The target is a Gcp-like domain-containing protein from Exiguobacterium, or possibly one domain of it. The site is a mostly helical surface that mixes nonpolar side chains with threonines and charged residues.

Target sequence: MKQLMIDTATTRLSVALSEHGQIQAEATVMVSKNHAVTLMPMIEQLMNAVKWTPTELERIVVTTGPGSYTGIRIGVTTAKTLAYTLQLPLVGVSALHLMAAAPNTELPVVALIDARRGNAYIGHYQQNEAVTPDRHASVAAWLEANITGPFVVVGDVEPFRDVLASYDYTEAPAAHSYGRASDLVALGDVTDDVHAFEPEYLRLAEAEAKWLEGQNNG

The binder is a nanobody, with three loops (CDR1, CDR2 and CDR3) on a supporting framework.

Starting sequence: EVQVVESGGGLVQPGGSLRLSCAASGFTFSDVILLFGWYRQAPGNQHERVAIIPGPRWKWYPDSVKGRFTISRDNAKNTGYLQMNSLKSEDTAVYYCATLVLSGDSDNKMYWGQGTQVTVSS

The predicted pose of the binder on its target:
Amino acid sequence: MKQLMIDTATTRLSVALSEHGQIQAEATVMVSKNHAVTLMPMIEQLMNAVKWTPTELERIVVTTGPGSYTGIRIGVTTAKTLAYTLQLPLVGVSALHLMAAAPNTELPVVALIDARRGNAYIGHYQQNEAVTPDRHASVAAWLEANITGPFVVVGDVEPFRDVLASYDYTEAPAAHSYGRASDLVALGDVTDDVHAFEPEYLRLAEAEAKWLEGQNNG
Amino acid sequence: EVQVVESGGGLVQPGGSLRLSCAASGFTFSDVILLFGWYRQAPGNQHERVAIIPGPRWKWYPDSVKGRFTISRDNAKNTGYLQMNSLKSEDTAVYYCATLVLSGDSDNKMYWGQGTQVTVSS
Repeated sequence: MKQLMIDTATTRLSVALSEHGQIQAEATVMVSKNHAVTLMPMIEQLMNAVKWTPTELERIVVTTGPGSYTGIRIGVTTAKTLAYTLQLPLVGVSALHLMAAAPNTELPVVALIDARRGNAYIGHYQQNEAVTPDRHASVAAWLEANITGPFVVVGDVEPFRDVLASYDYTEAPAAHSYGRASDLVALGDVTDDVHAFEPEYLRLAEAEAKWLEGQNNG
Repeated sequence: EVQVVESGGGLVQPGGSLRLSCAASGFTFSDVILLFGWYRQAPGNQHERVAIIPGPRWKWYPDSVKGRFTISRDNAKNTGYLQMNSLKSEDTAVYYCATLVLSGDSDNKMYWGQGTQVTVSS
């Protein structure tokens, strides 16, 4: 299966291509100032590098958040447009799930996105499956309620080091401390229907209806 | 105000050719990533995608028109085109161009034109 993978949930802009579960190309811009003008050229450049045509794609996987509202909207809208145009399945994946896949460990992974004042968006995954649901919560209270053994932490660790200090945790190495689009490679198969998207025929039908109304009224 | 306007439709015999134009206004292609495409609707039928550019250079066509129709755009003129060759009676429809403006401050809406009639008849 030839698959396109997109993450725009942070200031990072990441794209990857895989075939039969093997990464064929990937690129990540660590600080992207404008995802909207960068994303499609990056996708085309990767596709050209592996000599794939658009019609050879078989699935698209996109990160749905939490994260940057504007960044997520650009990635999701681009993914939906491509899936509609090419008649492809589209799967949405949590940004916390993506981050939890990066360390590649058999231990439980706790993914943290700082939400300030001791709070975070918290992912809790083991072997690419949720142990507990994604949650916005106090990190201190969440750890006390949910952690019973050793785990790996990934993401925004620094704001929470004092809270984490009494737990048996390991930090992911720096190279694996954030998710890349290539870390989505297996997540499209294990993600539930909550993040799956169909082509946007409904939006096009609505745009058609509005156009017909405007033609009659004006 | 974002608008697209189709032109170039008409009556043509089977096997003939037409070139449709889609003039865009209210935005500049060079400032945003755009999807644009051509759709058609024959009487009694649903809308059908005819040609799509889902990025800067990619082109997609359904099997019904592949090899006969060519989509293009000229960013300097803010205009898209559909070259239709080897026309068949089944190509008779109202043709619409549509565009998506993909930016951080846009509504991410599809903008549709008024349509231009293409009739393929002997």

Residues are numbered sequentially along each chain, not by an antibody scheme. All structures and binding outcomes here are computed, and none comes from an experiment.

After Pro56Leu in CDR2 and Ser103Ile in CDR3, the binder is predicted to hold the target more tightly than the starting design does. Pro56 rests against target Met40 and Glu44, whereas Leu56 meets target Pro41 and makes a backbone hydrogen bond to Glu44. Ile103 finds no steady partner. Gaining a backbone NH, which proline lacks, may help, though the two edits cannot be separated. This variant becomes the running best.

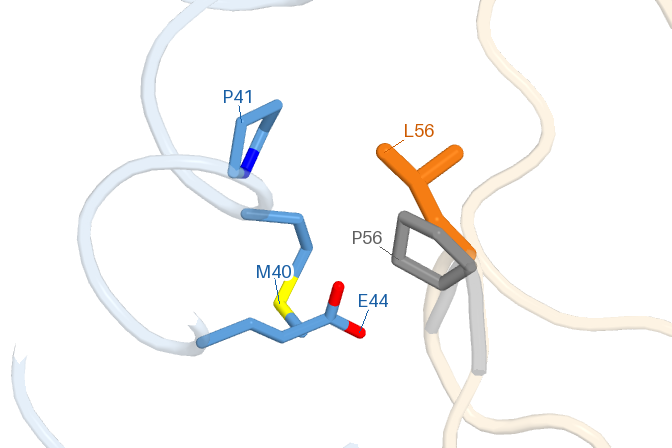
Pro56Leu beside target Met40, Pro41 and Glu44, with the old side chain gray, the new one orange and target residues blue. Only one of the repeated predictions is pictured each time, with dashes for its possible hydrogen bonds; the discussion ignores those that don't recur across predictions.

The Pro54Ala variant is a keeper, with far better predicted binding. The binder's proline lies against target Leu82 and Thr85, which alanine only grazes. Elsewhere, binder Leu34 gains target Met40, and binder Arg57 trades its backbone bond to Glu44 for a hydrogen bond to Asn48. The smaller, less constrained residue perhaps lets CDR2 and its neighbours settle better. The edit joins the running best.

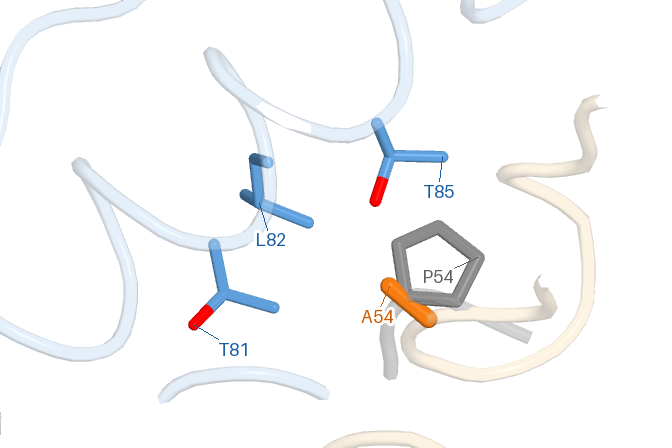
Binder edit Pro54Ala beside target Thr81, Leu82 and Thr85.

If the binder undergoes Ile52Phe in CDR2, the complex is expected to form far less readily. Ile52 sits against target Tyr84 and Thr85, where a rigid ring may not fit. The variant cannot be placed reliably on the target, so that remains a guess.

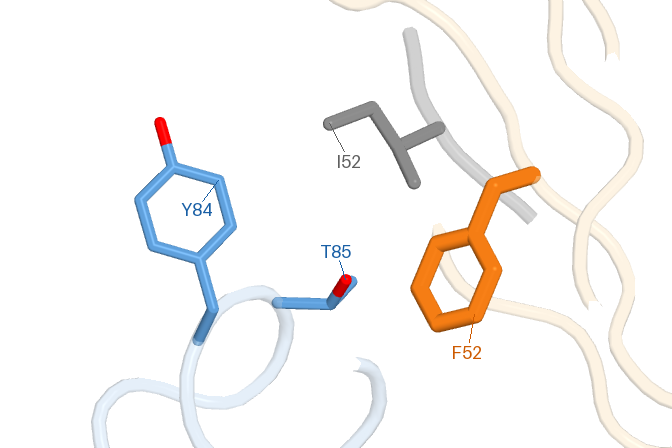
Ile52Phe beside target Tyr84 and Thr85.

After Leu100Pro in CDR3, the modelled hold is far looser than that of the running best. Position 100 moves from target Thr81 to Leu204, while in CDR1, Val32 loses target Val37 and Leu34 loses Thr77 and Thr81. Proline may distort one loop and thereby unseat another.

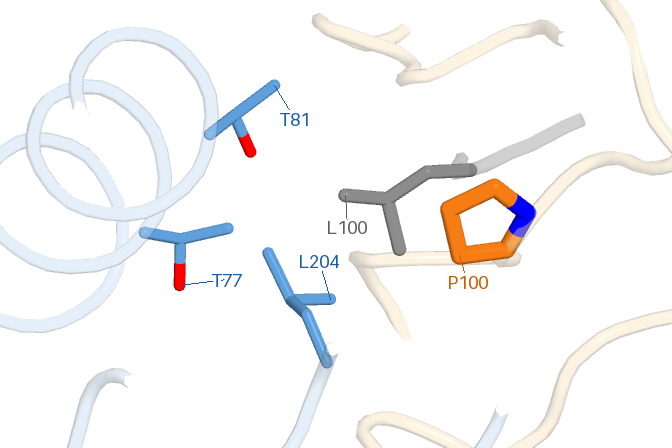
Leu100Pro with target Thr77, Thr81 and Leu204.

The variant with Leu34Val and Asp105Ala is one to drop, with far worse predicted binding. Leu34 spans target Met40, Thr77, Thr78 and Thr81, but the shorter valine reaches only Thr81. In CDR3, Ala105 gains a backbone hydrogen bond to target Arg73. The lost packing is the likelier cause: threonines carry methyl groups, so even this polar-looking surface can suit a leucine.

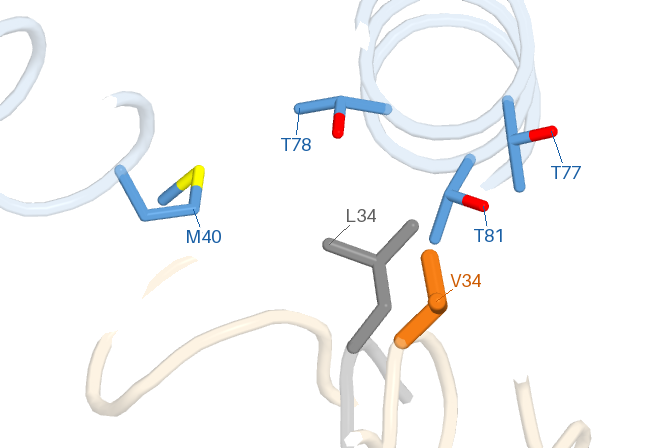
Leu34Val among target Met40, Thr77, Thr78 and Thr81.

With Trp58Phe in CDR2 and Asn108Glu in CDR3, the complex is predicted to form about as readily as before. Phe58 stays in the target's nonpolar pocket around Met47, Leu82 and Leu86, adding Met40, Ile43 and Glu44 but losing Leu57. Glu108 keeps asparagine's bond to target Thr77 and forms salt bridges with Arg73 and Arg203, while binder Gly104 loses its bond to Arg73. Gains and losses may cancel, and neither edit is kept.

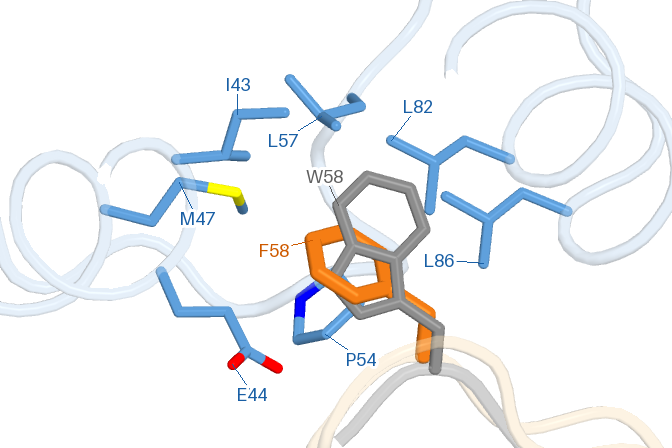
Trp58Phe among target Ile43, Glu44, Met47, Pro54, Leu57, Leu82 and Leu86.

After Leu56Glu and Trp58Pro, the binder is predicted to hold on far more loosely than the running best does. No reliable placement emerges, so there are no new contacts to read. Plausibly, proline leaves the pocket empty and glutamate repels target Glu44.

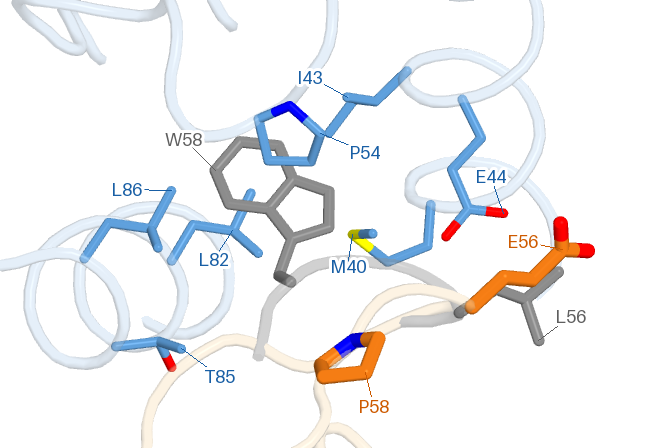
Trp58Pro and Leu56Glu, laid onto the earlier design's pose, near target Met40, Ile43, Glu44, Leu82 and Leu86.

The variant with Phe29Ser, Trp58Phe and Asp105Gln is a keeper, predicted to bind better. Position 29 in CDR1 only brushes target Val37 either way. Phe58 retains tryptophan's partners and adds target Met40, Ile43 and Glu44, suggesting that the smaller ring seats more fully. Where Asp105 hardly engages, Gln105 rests on target Thr70 and makes backbone hydrogen bonds to Thr70 and Arg73. No edit can claim the gain alone, and all three enter the running best.

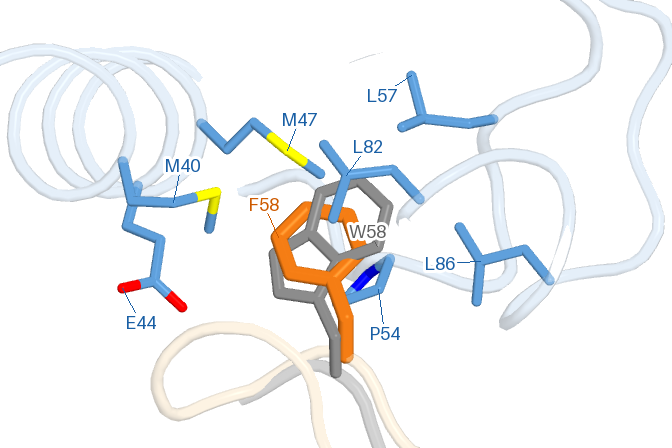
Trp58Phe among target Met40, Glu44, Met47, Pro54, Leu57, Leu82 and Leu86.

If the binder undergoes Leu56Pro and Asp107Leu, the complex is expected to form less readily. Pro56 touches target Glu44, but the backbone bonds to it from binder positions 56 and 57 disappear. In CDR3, Leu107 replaces a backbone bond to target Arg73 with packing, and binder Asn108 lets go of Arg73. Either loss of hydrogen bonding could be responsible.

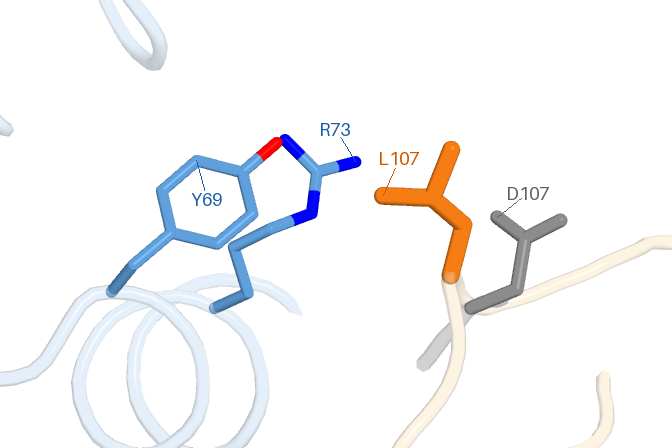
Asp107Leu beside target Tyr69 and Arg73.

After Gly55Tyr in CDR2, the computed hold is far looser than that of the running best. Glycine scarcely meets the target, while tyrosine lies against its Met40 and Pro41. However, binder Leu34 loses Met40 and Thr78, and Leu56 loses its bond to Glu44. The added bulk seems to displace more useful contacts.

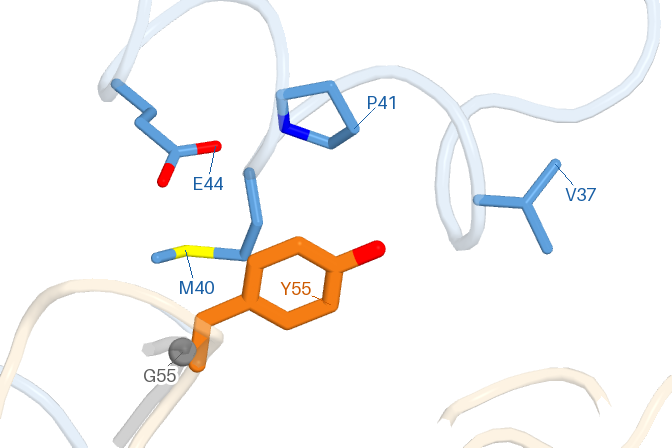
Gly55Tyr beside target Val37, Met40, Pro41 and Glu44.

The variant with Leu35Val in CDR1 and Gly104Ala in CDR3 brings no predicted gain or loss. Valine largely withdraws from target Thr81, and alanine gives up glycine's backbone bond to target Arg73. Those contacts appear dispensable here, and the running best stands.

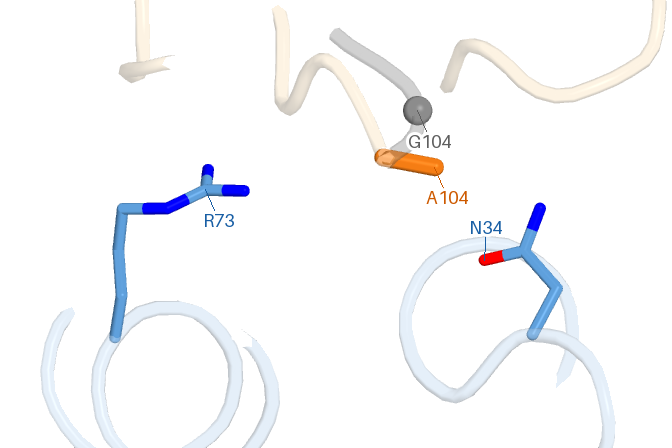
Gly104Ala beside target Asn34 and Arg73.

With Gly55His and Arg57Lys in CDR2, the complex is predicted to form far less readily. His55 reaches target Met40 and bonds to Glu44. Lys57 keeps target Asn48 and Pro54 but lacks arginine's bonds to Glu44 and the backbone of Trp52. The binder shifts, and its Leu34 leaves Met40, Thr78 and Thr81. Crowding at position 55 again looks likely, though lysine may contribute.

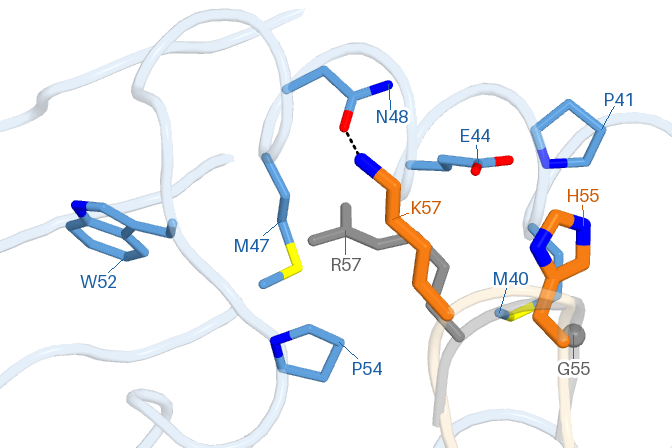
Arg57Lys and Gly55His near target Met40, Glu44, Asn48, Trp52 and Pro54.

After Ser29Thr and Asp107Arg, the binder is modelled as holding on about as tightly as the running best, which stays unchanged. Position 29 still just skims target Val37. Arg107 keeps the bond to target Arg73 despite the charge reversal, probably because that bond uses the binder's backbone.

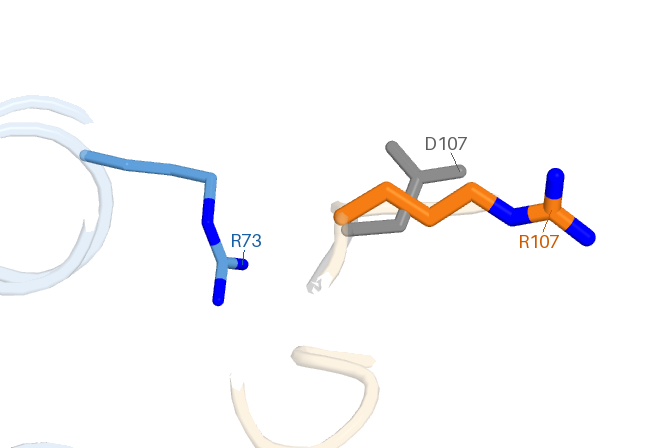
Asp107Arg beside target Arg73.

The Leu35Tyr variant is neither better nor worse in predicted binding. Tyrosine keeps leucine's contact with target Thr81 and adds Tyr84. There seems to be room for a ring here but no reward for it, and the edit is left behind.

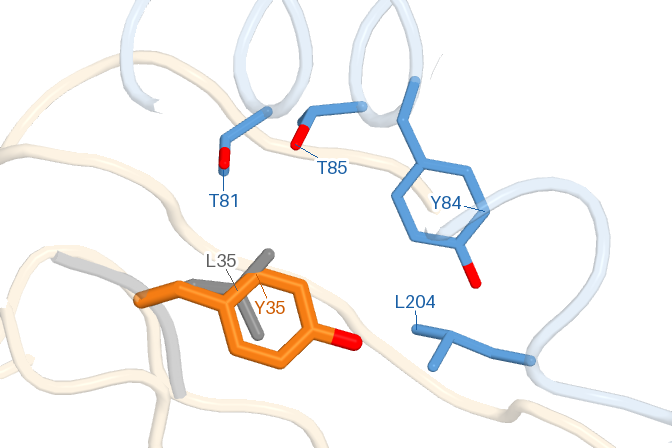
Leu35Tyr with target Thr81, Tyr84, Thr85 and Leu204.

If the binder undergoes Val32His and Asp107Tyr, the complex is expected to form less readily. Val32 nestles against target Ala36 and Val37, whereas histidine offers only a hydrogen bond to the Ala36 backbone. Tyr107 loses the bond to target Arg73, and binder Leu34 loses Met40, Thr78 and Thr81. The larger, polar histidine may lift CDR1 away, but its effect is not isolated.

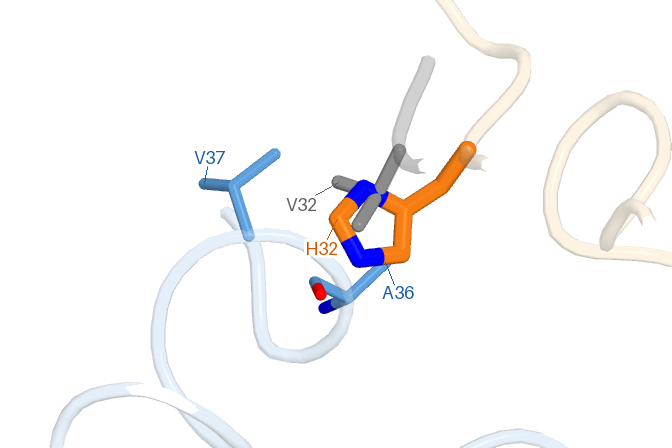
Val32His beside target Ala36 and Val37.

After Leu100Ile and Met110Thr in CDR3, the predicted hold is about as tight as that of the running best. Ile100 keeps target Tyr201 and adds Leu202, while the shorter Thr110 gives up target Ala205. This looks like an even trade, and neither edit is carried forward.

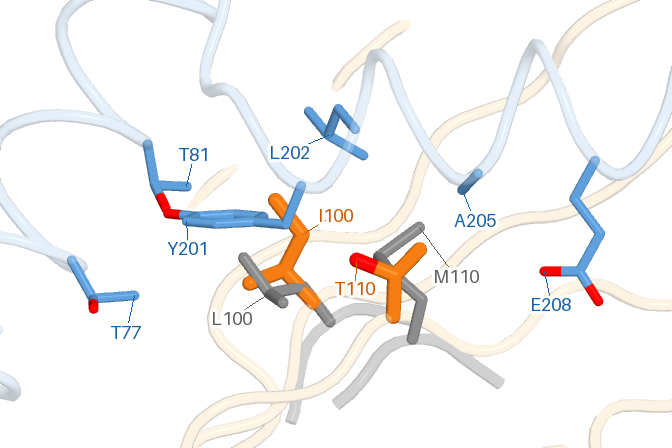
Leu100Ile and Met110Thr with target Thr77, Thr81, Tyr201, Leu202, Ala205 and Glu208.

The best design overall carries Phe29Ser, Pro54Ala, Pro56Leu, Trp58Phe, Ser103Ile and Asp105Gln. It is predicted to bind far better than the start, and its interface is modelled with confidence.

Final sequence: EVQVVESGGGLVQPGGSLRLSCAASGFTSSDVILLFGWYRQAPGNQHERVAIIAGLRFKWYPDSVKGRFTISRDNAKNTGYLQMNSLKSEDTAVYYCATLVLIGQSDNKMYWGQGTQVTVSS

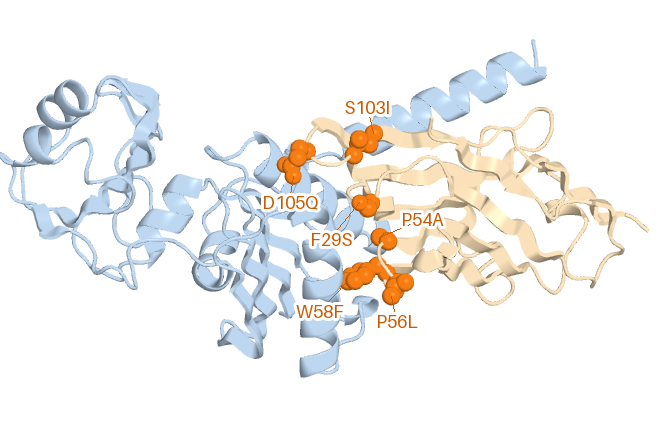
The whole final complex, with the target pale blue, the binder pale orange and side chains that differ from the start as orange spheres.

The predictions favor well-fitted nonpolar side chains on the binder: Leu34 across target Met40 and the nearby threonines, Val32 against Ala36 and Val37, Ile52 against Tyr84 and Thr85, and an aromatic ring at 58 in the pocket around Met47 and Leu82. They also favor small residues at binder positions 54 and 55, with Pro54Ala the clearest single gain.

Around this core, the favored designs make hydrogen bonds from the backbone of binder residues 56 and 57 to target Glu44, and from CDR3 to target Thr70, Arg73 and Thr77. Framework residues such as Arg49 and Trp112 also touch the target, though no edit tests them. Binder positions 29 and 35 appear tolerant.

The changes to avoid are bulk at binder position 55, phenylalanine at 52 and proline at 100. Paired edits also argue, less firmly, against proline at 56 or 58, histidine at 32 and a shorter side chain at 34. Every variant that pulls binder position 34 away from any of its target threonines is predicted to bind worse, whatever new contacts it makes.